Client: My target is the anti-sigma F factor antagonist from Oscillospiraceae: MRMEYIGTTLVVKLEGEIDQSCAAEIRTDIDRAILLKNAKNLILDFAGVSFMDSSGIGVIIGRYKQMKARGGKTMIIRTQPQVDKILELSGLKKIMDCG

My starting antibody Fv is: VH: QVQLVQSGAEVKKPGSSVKVSCKASGGGYTLRHVGWVRQAPGQGLEWVGSVNTESGTTNYARKFQGRVTITADKSSNIAYMELTSLRFEDTAVYYCARIHDMGIESDDSGNSRQLRVWGQGTTVTVSS VL: QSALTQPPSASGSPGQSVTISCTGTYNDIGEYDAISWYQQHAGKVPKLMIFENSRRPSGVPDRFSGSKSGNTASLTVSGLQAEDEADYYCSSYVESEAAFVFGGGTKLTVL

Backbone model:
């Protein structure tokens, strides 16, 4: 997982499998990076994500709520077909931009 | 919270076979890629082989080729390891573990893989 | 037979730091291979402590740290506690073999 700041936006490049065994550490790392530079917007780049389960949805929702509470936005980009389907079924596409 | 549950201990005679099962406890956790590791009494960890549950593709350590068969039932989310022509030296605890890819890429390290979730182990004793 | 070499034992007193080495050939633990560390208490299942050379899974105390330089990886346990007494294994995934390789293990004793 790689992170970089572009202005007030934190870009998180996720990779590999996102499941119950790693969701907590991903959550902790993103939250720490948001606080470190007081990021207002979040971009989650899913280009390297080959698999995601419901625990990954929880990570996304939690960060969405956190950014919304700070007056900022969360965006998901570059999803593979299987991840995109999970996002559709979860209803997340109705509340945030996905591409 | 997520655990792999393995079948119970086995006592076998030399020349026989053993088949160990491995499944995720509870619902919602997908195995996807399962490895098998054994540990003889007082010894270190030894790689046996793996199966990809989606494709059925297997890879076996050279030491076990010809004697091990690792399979998976995708519909039941269960993996199996069968070891044949058992010898006294095959006495060990056999662990299954979920092979996890964290996707470290673009630094010269290649893909990062770890054994994150382990079964409790199955003791196999080969005795006459 | 493993290409990963660990000292067979290490020891320290409570509160001290102990470093366990893991040395391989260029192809097994060279500058491109990621190293993991596993802790195993007597009679227990191995537990992932470090992955990607230096990262900790959720729930692993920050007194466990990992590093890698050239062909040598290191696990450092600081603020040593009695519960740290266990066997520690380094491991790498060898892409060409589609297999994990393990070091011989290091028995850590807390004095």
């Amino acid at each position: 997982m790689r992170m970089e700041y572009i202005g007030t936006t934190l870009v998180v490049k996720l990779e590999g499998e996102i499941d119950q065994s790693c969701a907590a550490e991903i959550r902790t790392d993103i939250d720490r990076a948001i606080l470190l530079k007081n990021a207002k917007n979040l971009i989650l780049d899913f280009a390297g994500v080959s698999f995601m389960d419901s625990s990954g949805i929880g990570v996304i929702i939690g960060r969405y709520k956190q950014m919304k509470a700070r007056g900022g936005k969360t965006m998901i980009i570059r999803t593979q077909p299987q991840v995109d389907k999970i996002l559709e079924l979860s209803g997340l596409k109705k509340i945030m931009d996905c591409g | 919270q997520v655990q792999l549950v393995q079948s119970g201990a086995e006592v076998k005679k030399p020349g026989s076979s053993v088949k160990v099962s491995c499944k995720a406890s509870g619902g919602g956790y997908t195995l996807r890629h399962v490895g098998w590791v054994r540990q003889a009494p007082g010894q270190g960890l030894e790689w046996v082989g793996s199966v990809n549950t989606e494709s059925g593709t297997t890879n076996y350590a050279r030491k076990f080729q010809g004697r091990v068969t690792i399979t998976a039932d995708k519909s039941s989310n269960i993996a199996y390891m069968e070891l044949t022509s058992l010898r006294f030296e095959d006495t060990a605890v056999y662990y299954c573990a979920r092979i996890h890819d964290m996707g470290i890429e673009s630094d010269d390290s290649g893909n990062s893989r770890q054994l994150r979730v382990w079964g409790q182990g199955t003791t196999v004793t080969v005795s006459s | 037979q493993s290409a990963l070499t660990q000292p067979p034992s290490a020891s320290g007193s409570p509160g001290q730091s102990v470093t366990i080495s893991c040395t391989g050939t260029y192809n097994d633990i060279g500058e491109y291979d990621a190293i993991s560390w596993y802790q195993q208490h007597a009679g227990k299942v191995p537990k992932l402590m470090i992955f990607e050379n230096s990262r900790r899974p959720s729930g692993v105390p920050d007194r466990f740290s990992g590093s890698k330089s050239g062909n040598t990886a290191s696990l450092t346990v600081s603020g040593l506690q009695a519960e740290d007494e266990a066997d520690y294994y380094c491991s790498s995934y060898v892409e060409s073999e589609a297999a994990f390789v393990f070091g011989g293990g290091t028995k850590l004793t807390v004095l």

Where does it sit?

Consultant: On an acidic patch of the target: the loop carrying Glu15, Glu17 and Asp19, and the helix carrying Glu25. HC and LC mark the antibody's heavy and light chains, each numbered sequentially. All structures and effects on binding here are model predictions, untested by any assay.

Client: HC Glu105, in CDR-H3, lies near target Glu15. I'm curious whether HC Glu105Ala leaves the target bound more firmly.

Consultant: Yes, far more firmly in the prediction, making it the best design so far. Alanine makes no steady contact, so the likely benefit is relief of repulsion between like charges. HC His100 also gains contacts with target Ser21 and Cys22, and HC Asp108 forms a salt bridge with target Arg2.

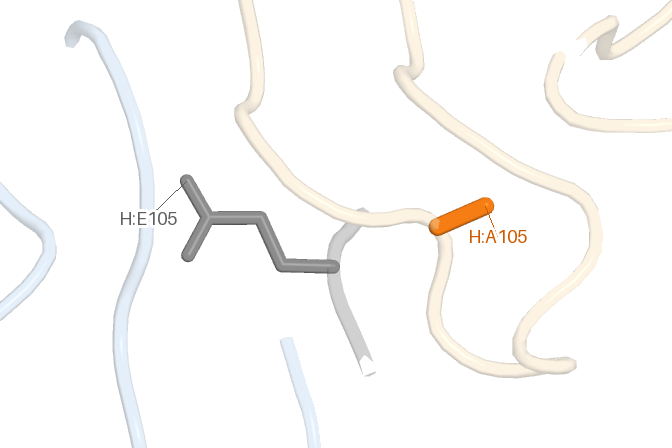
HC Glu105Ala, old binder overlaid on the new pose, with the old side chain gray, the new orange, and no target residue (otherwise blue) close enough to draw. Dashes in these pictures mark polar contacts in a single prediction; the discussion ignores those that don't recur across predictions.

Client: HC Arg98 forms salt bridges with target Glu17 and Asp19, while LC Arg56 grazes target Glu25. Is the interaction likely to be reinforced by HC Arg98Tyr/LC Arg56Leu?

Consultant: No, likely badly undermined. The model cannot place this candidate reliably. Losing the HC Arg98 bridges is a plausible cause, though the mutations aren't separated.

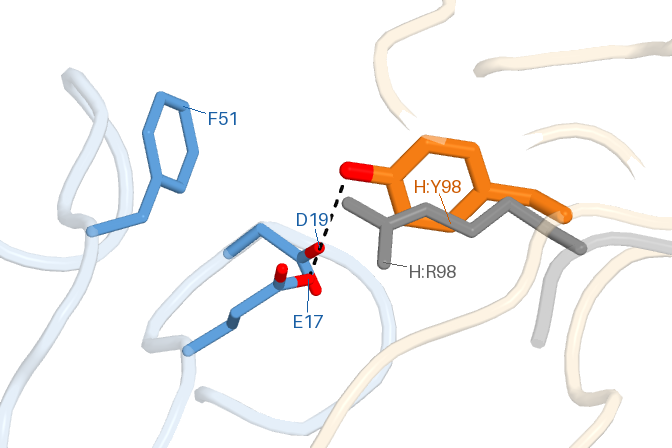
HC Arg98Tyr with target Glu17, Asp19 and Phe51.

Client: HC Asp101 hydrogen-bonds to target Glu17 through its backbone. Is binding preserved, improved or reduced following HC Asp101His?

Consultant: Predicted binding is reduced. Histidine keeps those bonds and rests against target Glu15 and Gly16, but the HC Asp108 bridge to target Arg2 disappears. The ring may shift the loop.

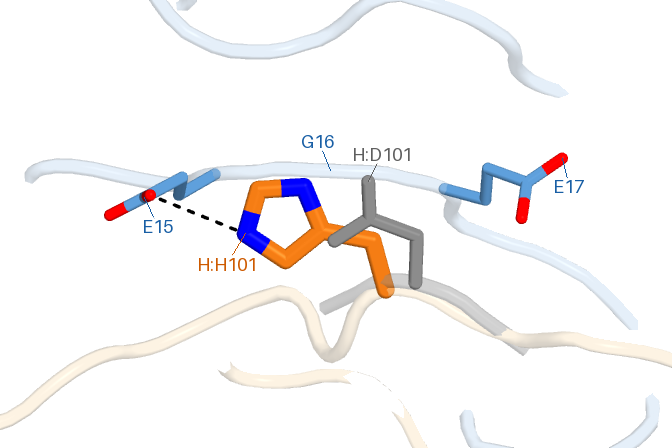
HC Asp101His with target Glu15, Gly16 and Glu17.

Client: HC Gly103 only brushes target Glu15 and Gly16. Does HC Gly103Asp reduce affinity?

Consultant: Yes, predicted affinity falls sharply, and no dependable pose emerges. Aspartate brings negative charge toward target Glu15, and the loop may also need glycine's flexibility.

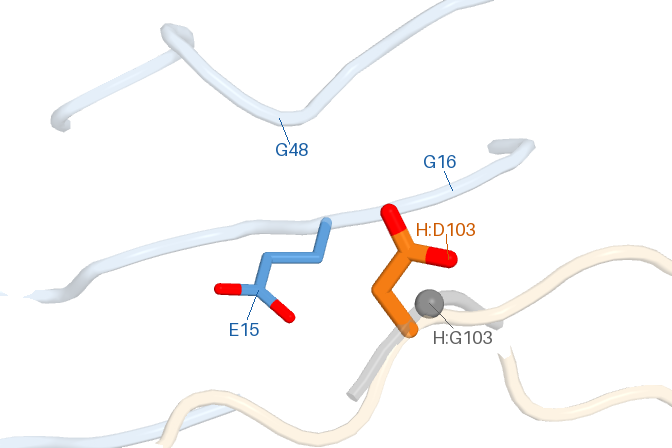
HC Gly103Asp with target Glu15, Gly16 and Gly48.

Client: HC Arg116 touches target Ser21 and Cys22 and pairs with Glu25; LC Arg55 pairs with target Asp29. Sort HC Arg116Glu/LC Arg55Asn: stronger binder, weaker binder or no change?

Consultant: A much weaker binder is predicted, its placement uncertain. Both salt-bridging arginines go, and one becomes an acid that would probably repel target Glu25. Neither mutation can be blamed alone.

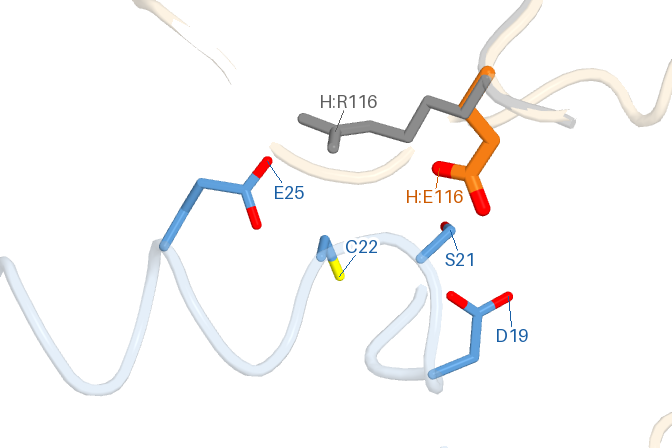
HC Arg116Glu, overlaid on the earlier design's pose, with target Asp19, Ser21, Cys22 and Glu25.

Client: HC His100 hydrogen-bonds to target Ser21 and the Glu17 backbone and touches Cys22, while HC Gly103 skims target Glu15 and Gly16. Is HC His100Tyr/HC Gly103Ser a gain-of-affinity pair?

Consultant: No, it greatly reduces predicted affinity, leaving no trustworthy pose. Tyrosine may be unable to reproduce histidine's bonds, serine may restrict the loop, or both.

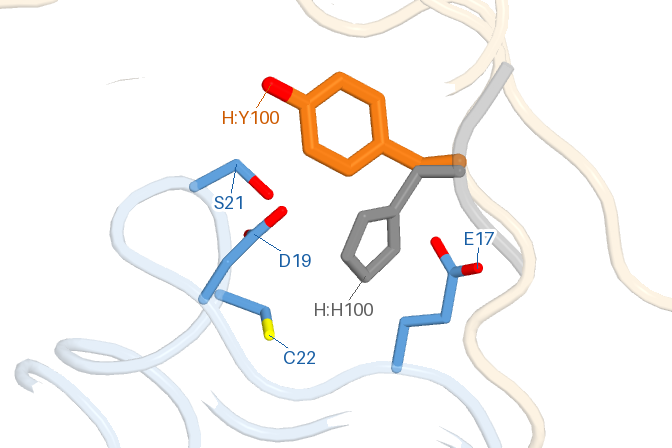
HC His100Tyr with target Glu17, Asp19, Ser21 and Cys22.

Client: HC Gly27, in CDR-H1, bonds to target Gln20 through its backbone. Would HC Gly27Tyr hold the target more firmly than the best design so far?

Consultant: No, about as firmly in the model, so glycine stays. The backbone bond survives and the ring adds no contact, suggesting this side chain matters little.

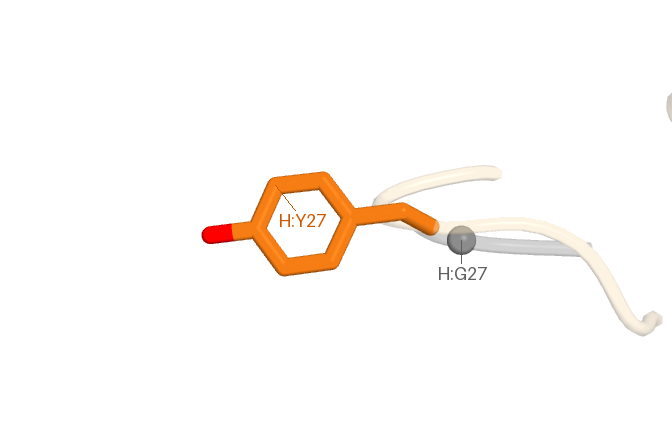
HC Gly27Tyr, with no target residue close enough to draw.

Client: Back to HC Asp101 and its backbone bonds with target Glu17. Is HC Asp101Tyr likely to reinforce the interaction?

Consultant: No, it likely undermines it. The bonds persist, tyrosine meets target Gly16, and HC Ala105 reaches target Glu15. Yet HC Asp108 again loses target Arg2, so a ring here may disturb the loop more than its packing helps.

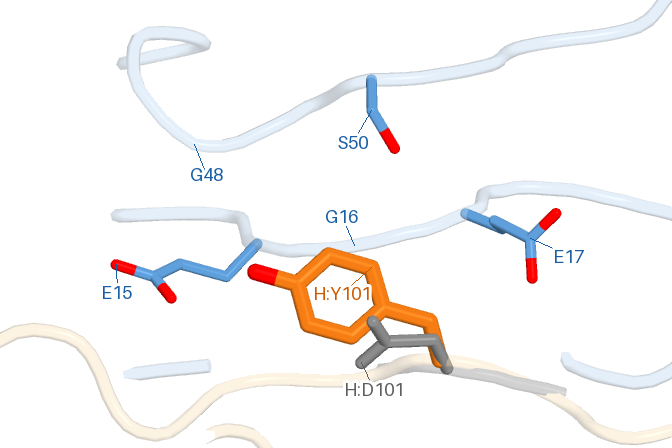
HC Asp101Tyr with target Glu15, Gly16, Glu17, Gly48 and Ser50.

Client: LC Phe51, a framework residue, lies against target Glu25. Does LC Phe51Tyr preserve, improve or reduce binding?

Consultant: It improves predicted binding and joins HC Glu105Ala in the best design so far. The ring keeps its packing and now hydrogen-bonds to target Glu25, presumably through the added hydroxyl, a good partner for a carboxylate.

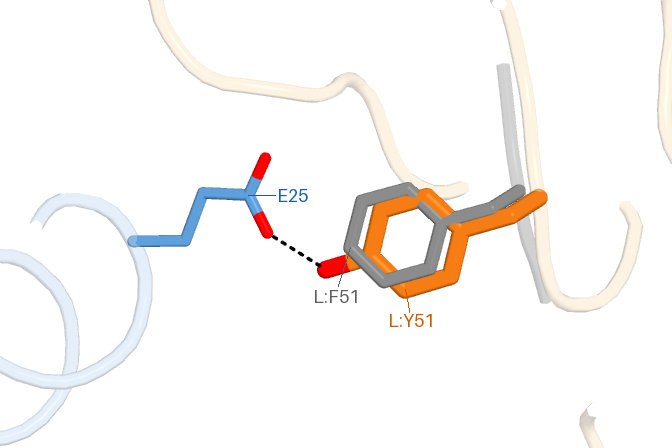
LC Phe51Tyr with target Glu25.

Client: HC Asp107 has no steady target contact. Does HC Asp107Glu reduce affinity?

Consultant: Yes, the prediction is lower. Glutamate makes no lasting contact either, but neighboring HC Asp108 loses its bridge to target Arg2, which suggests an indirect effect on loop shape.

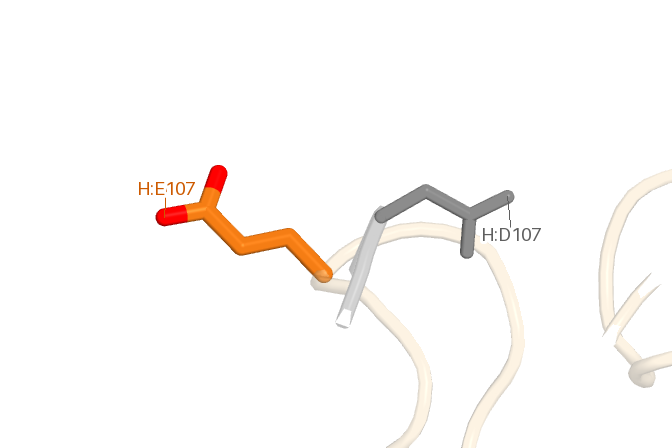
HC Asp107Glu, old binder overlaid on the new pose, with no target residue close enough to draw.

Client: With LC Tyr51 in place, HC Asp101 both bonds to and leans on target Glu17. Is HC Asp101His now a stronger binder, a weaker one or no change?

Consultant: A weaker binder, as modelled. Histidine keeps the backbone bonds and touches target Gly16, and HC Gly27 bonds to target Gln20. However, HC His100, Ile104 and Asp108 lose their links to target Ser21, Glu15 and Arg2, respectively. Again the ring seems to unsettle CDR-H3.

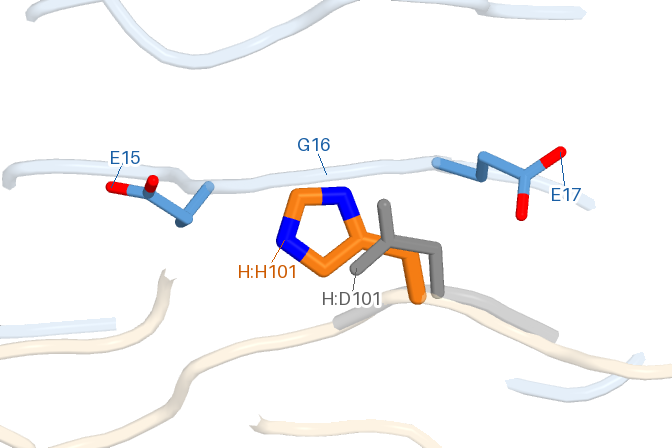
HC Asp101His with target Glu15, Gly16 and Glu17.

Client: HC Asp101 still holds target Glu17, and HC Ser106 is just within reach of target Met1 and Arg2. Is HC Asp101Glu/HC Ser106Gln a gain-of-affinity pair?

Consultant: Yes, predicted affinity improves, and both enter the best design so far. Glutamate keeps the backbone bonds despite its like charge near target Glu17, while glutamine makes no steady contact. HC Tyr29 gains target Ser21, HC Met102 gains target Ile26, and LC Arg55 bonds to the target's Met1 backbone. Hydrogen bonds from HC His100 and Arg116 to target Ser21, and HC Ile104 to target Glu15, are lost. This mixed exchange doesn't clearly explain the gain, and neither mutation can take sole credit.

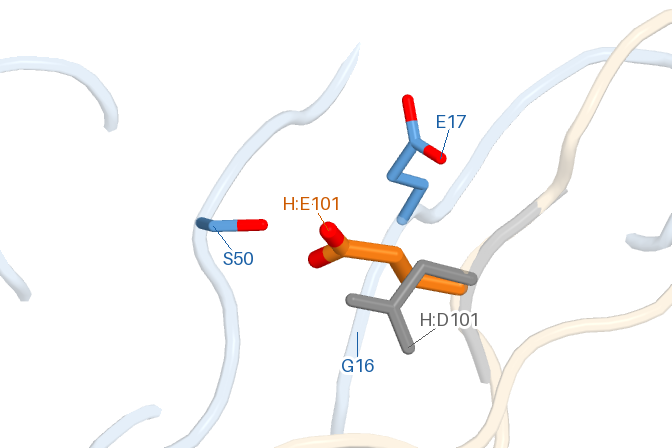
HC Asp101Glu with target Gly16, Glu17 and Ser50.

Client: HC Arg32 forms a salt bridge with target Glu17 and rests on target Phe51. Would HC Arg32Tyr leave the target bound more firmly?

Consultant: No, far less firmly by prediction, with no convincing pose. Tyrosine could offer packing but no positive charge, so the salt bridge probably matters greatly.

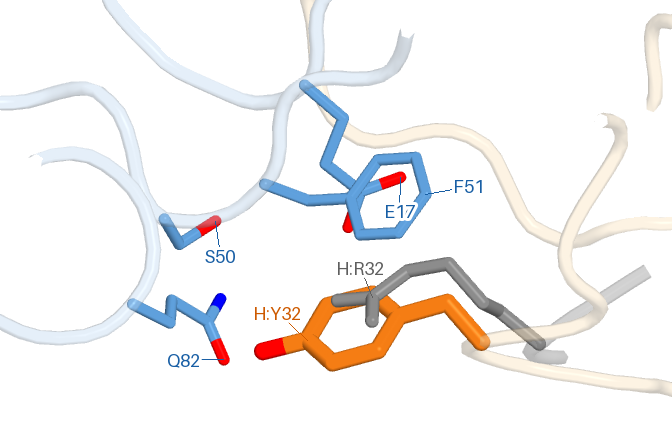
HC Arg32Tyr with target Glu17, Ser50, Phe51 and Gln82.

Client: HC Met102 nestles against target Cys22 and Ile26. Is HC Met102Phe likely to reinforce the interaction?

Consultant: No, it likely undermines it severely. Phenylalanine touches the same residues, but HC Tyr29 and His100 acquire bonds to target Asp19, while packing of HC Tyr29 on target Ser21 and HC Glu101 on target Glu17 is lost. A rigid ring may fit less well than flexible methionine, though the contacts alone don't explain so large a drop.

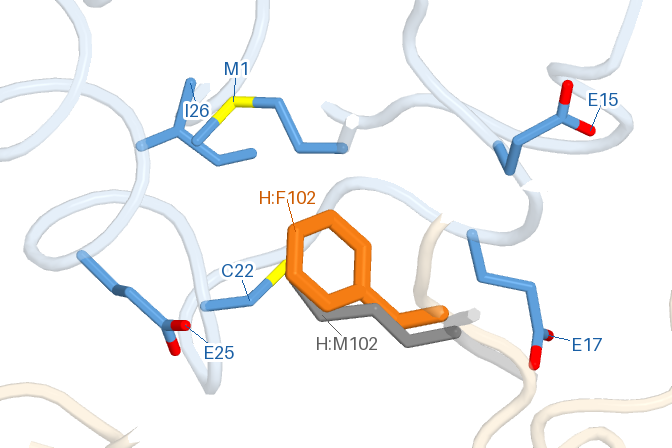
HC Met102Phe with target Met1, Glu15, Glu17, Cys22, Glu25 and Ile26.

Client: HC Ile99 grazes target Glu17, and LC Tyr51 packs against and hydrogen-bonds to target Glu25. Is binding preserved, improved or reduced following HC Ile99Val/LC Tyr51Arg?

Consultant: Greatly reduced, in the prediction. Valine still grazes target Glu17, arginine trades the ring's contacts for a salt bridge with target Glu25, and HC Arg116 regains its bond to target Ser21. This candidate alone cannot apportion the loss.

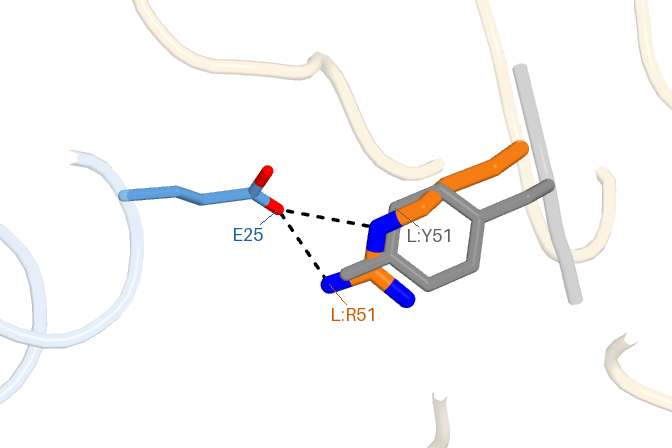
LC Tyr51Arg with target Glu25.

Client: Does LC Tyr51Arg by itself, replacing that ring on target Glu25, reduce affinity?

Consultant: Yes, predicted affinity drops, though less than with the pair. The same salt bridge and HC Arg116 bond appear, apparently not compensating for tyrosine's packing and hydrogen bond. The difference suggests HC Ile99Val added harm, perhaps by weakening the loop's internal support.

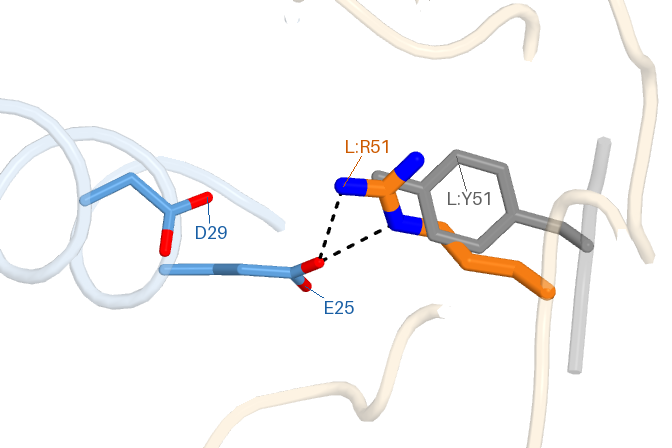
LC Tyr51Arg with target Glu25 and Asp29.

Client: Which design comes out best overall?

Consultant: HC Asp101Glu/HC Glu105Ala/HC Ser106Gln/LC Phe51Tyr, predicted to bind far better than the start, with moderate confidence in its interface. Its sequence is: VH: QVQLVQSGAEVKKPGSSVKVSCKASGGGYTLRHVGWVRQAPGQGLEWVGSVNTESGTTNYARKFQGRVTITADKSSNIAYMELTSLRFEDTAVYYCARIHEMGIAQDDSGNSRQLRVWGQGTTVTVSS VL: QSALTQPPSASGSPGQSVTISCTGTYNDIGEYDAISWYQQHAGKVPKLMIYENSRRPSGVPDRFSGSKSGNTASLTVSGLQAEDEADYYCSSYVESEAAFVFGGGTKLTVL

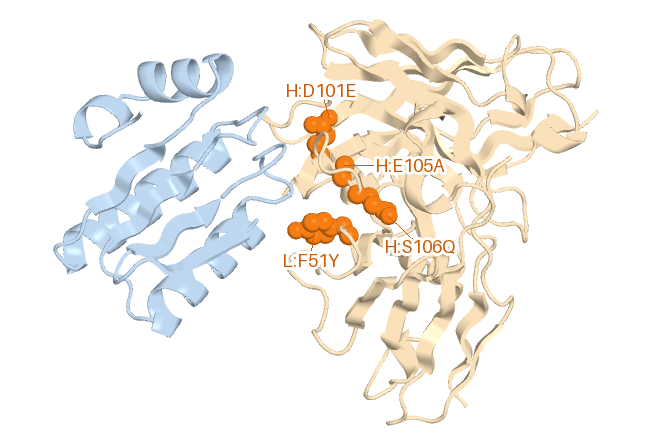
The whole final complex, target pale blue and binder pale orange, with side chains that differ from the start as orange spheres.

Client: What does this target want from a binder?

Consultant: The predictions favor positive charge at particular places: HC Arg32 on target Glu17 and, on evidence from paired mutations, HC Arg98 on target Glu17 and Asp19 and HC Arg116 on target Glu25. At LC 51, tyrosine's ring and hydroxyl suit target Glu25 better than phenylalanine or arginine.

In CDR-H3, they favor keeping HC His100 and the backbone of HC 101 bonded to target Glu17, with an acidic side chain at 101, flexible HC Met102 against target Cys22 and Ile26, glycine at HC 103 and small, neutral alanine at HC 105.

They disfavor acids at HC 103 and 105 near target Glu15, rings at HC 101 or 102, and casual changes to loop residues such as HC Ile99 and Asp107, which seem to matter despite having little or no target contact.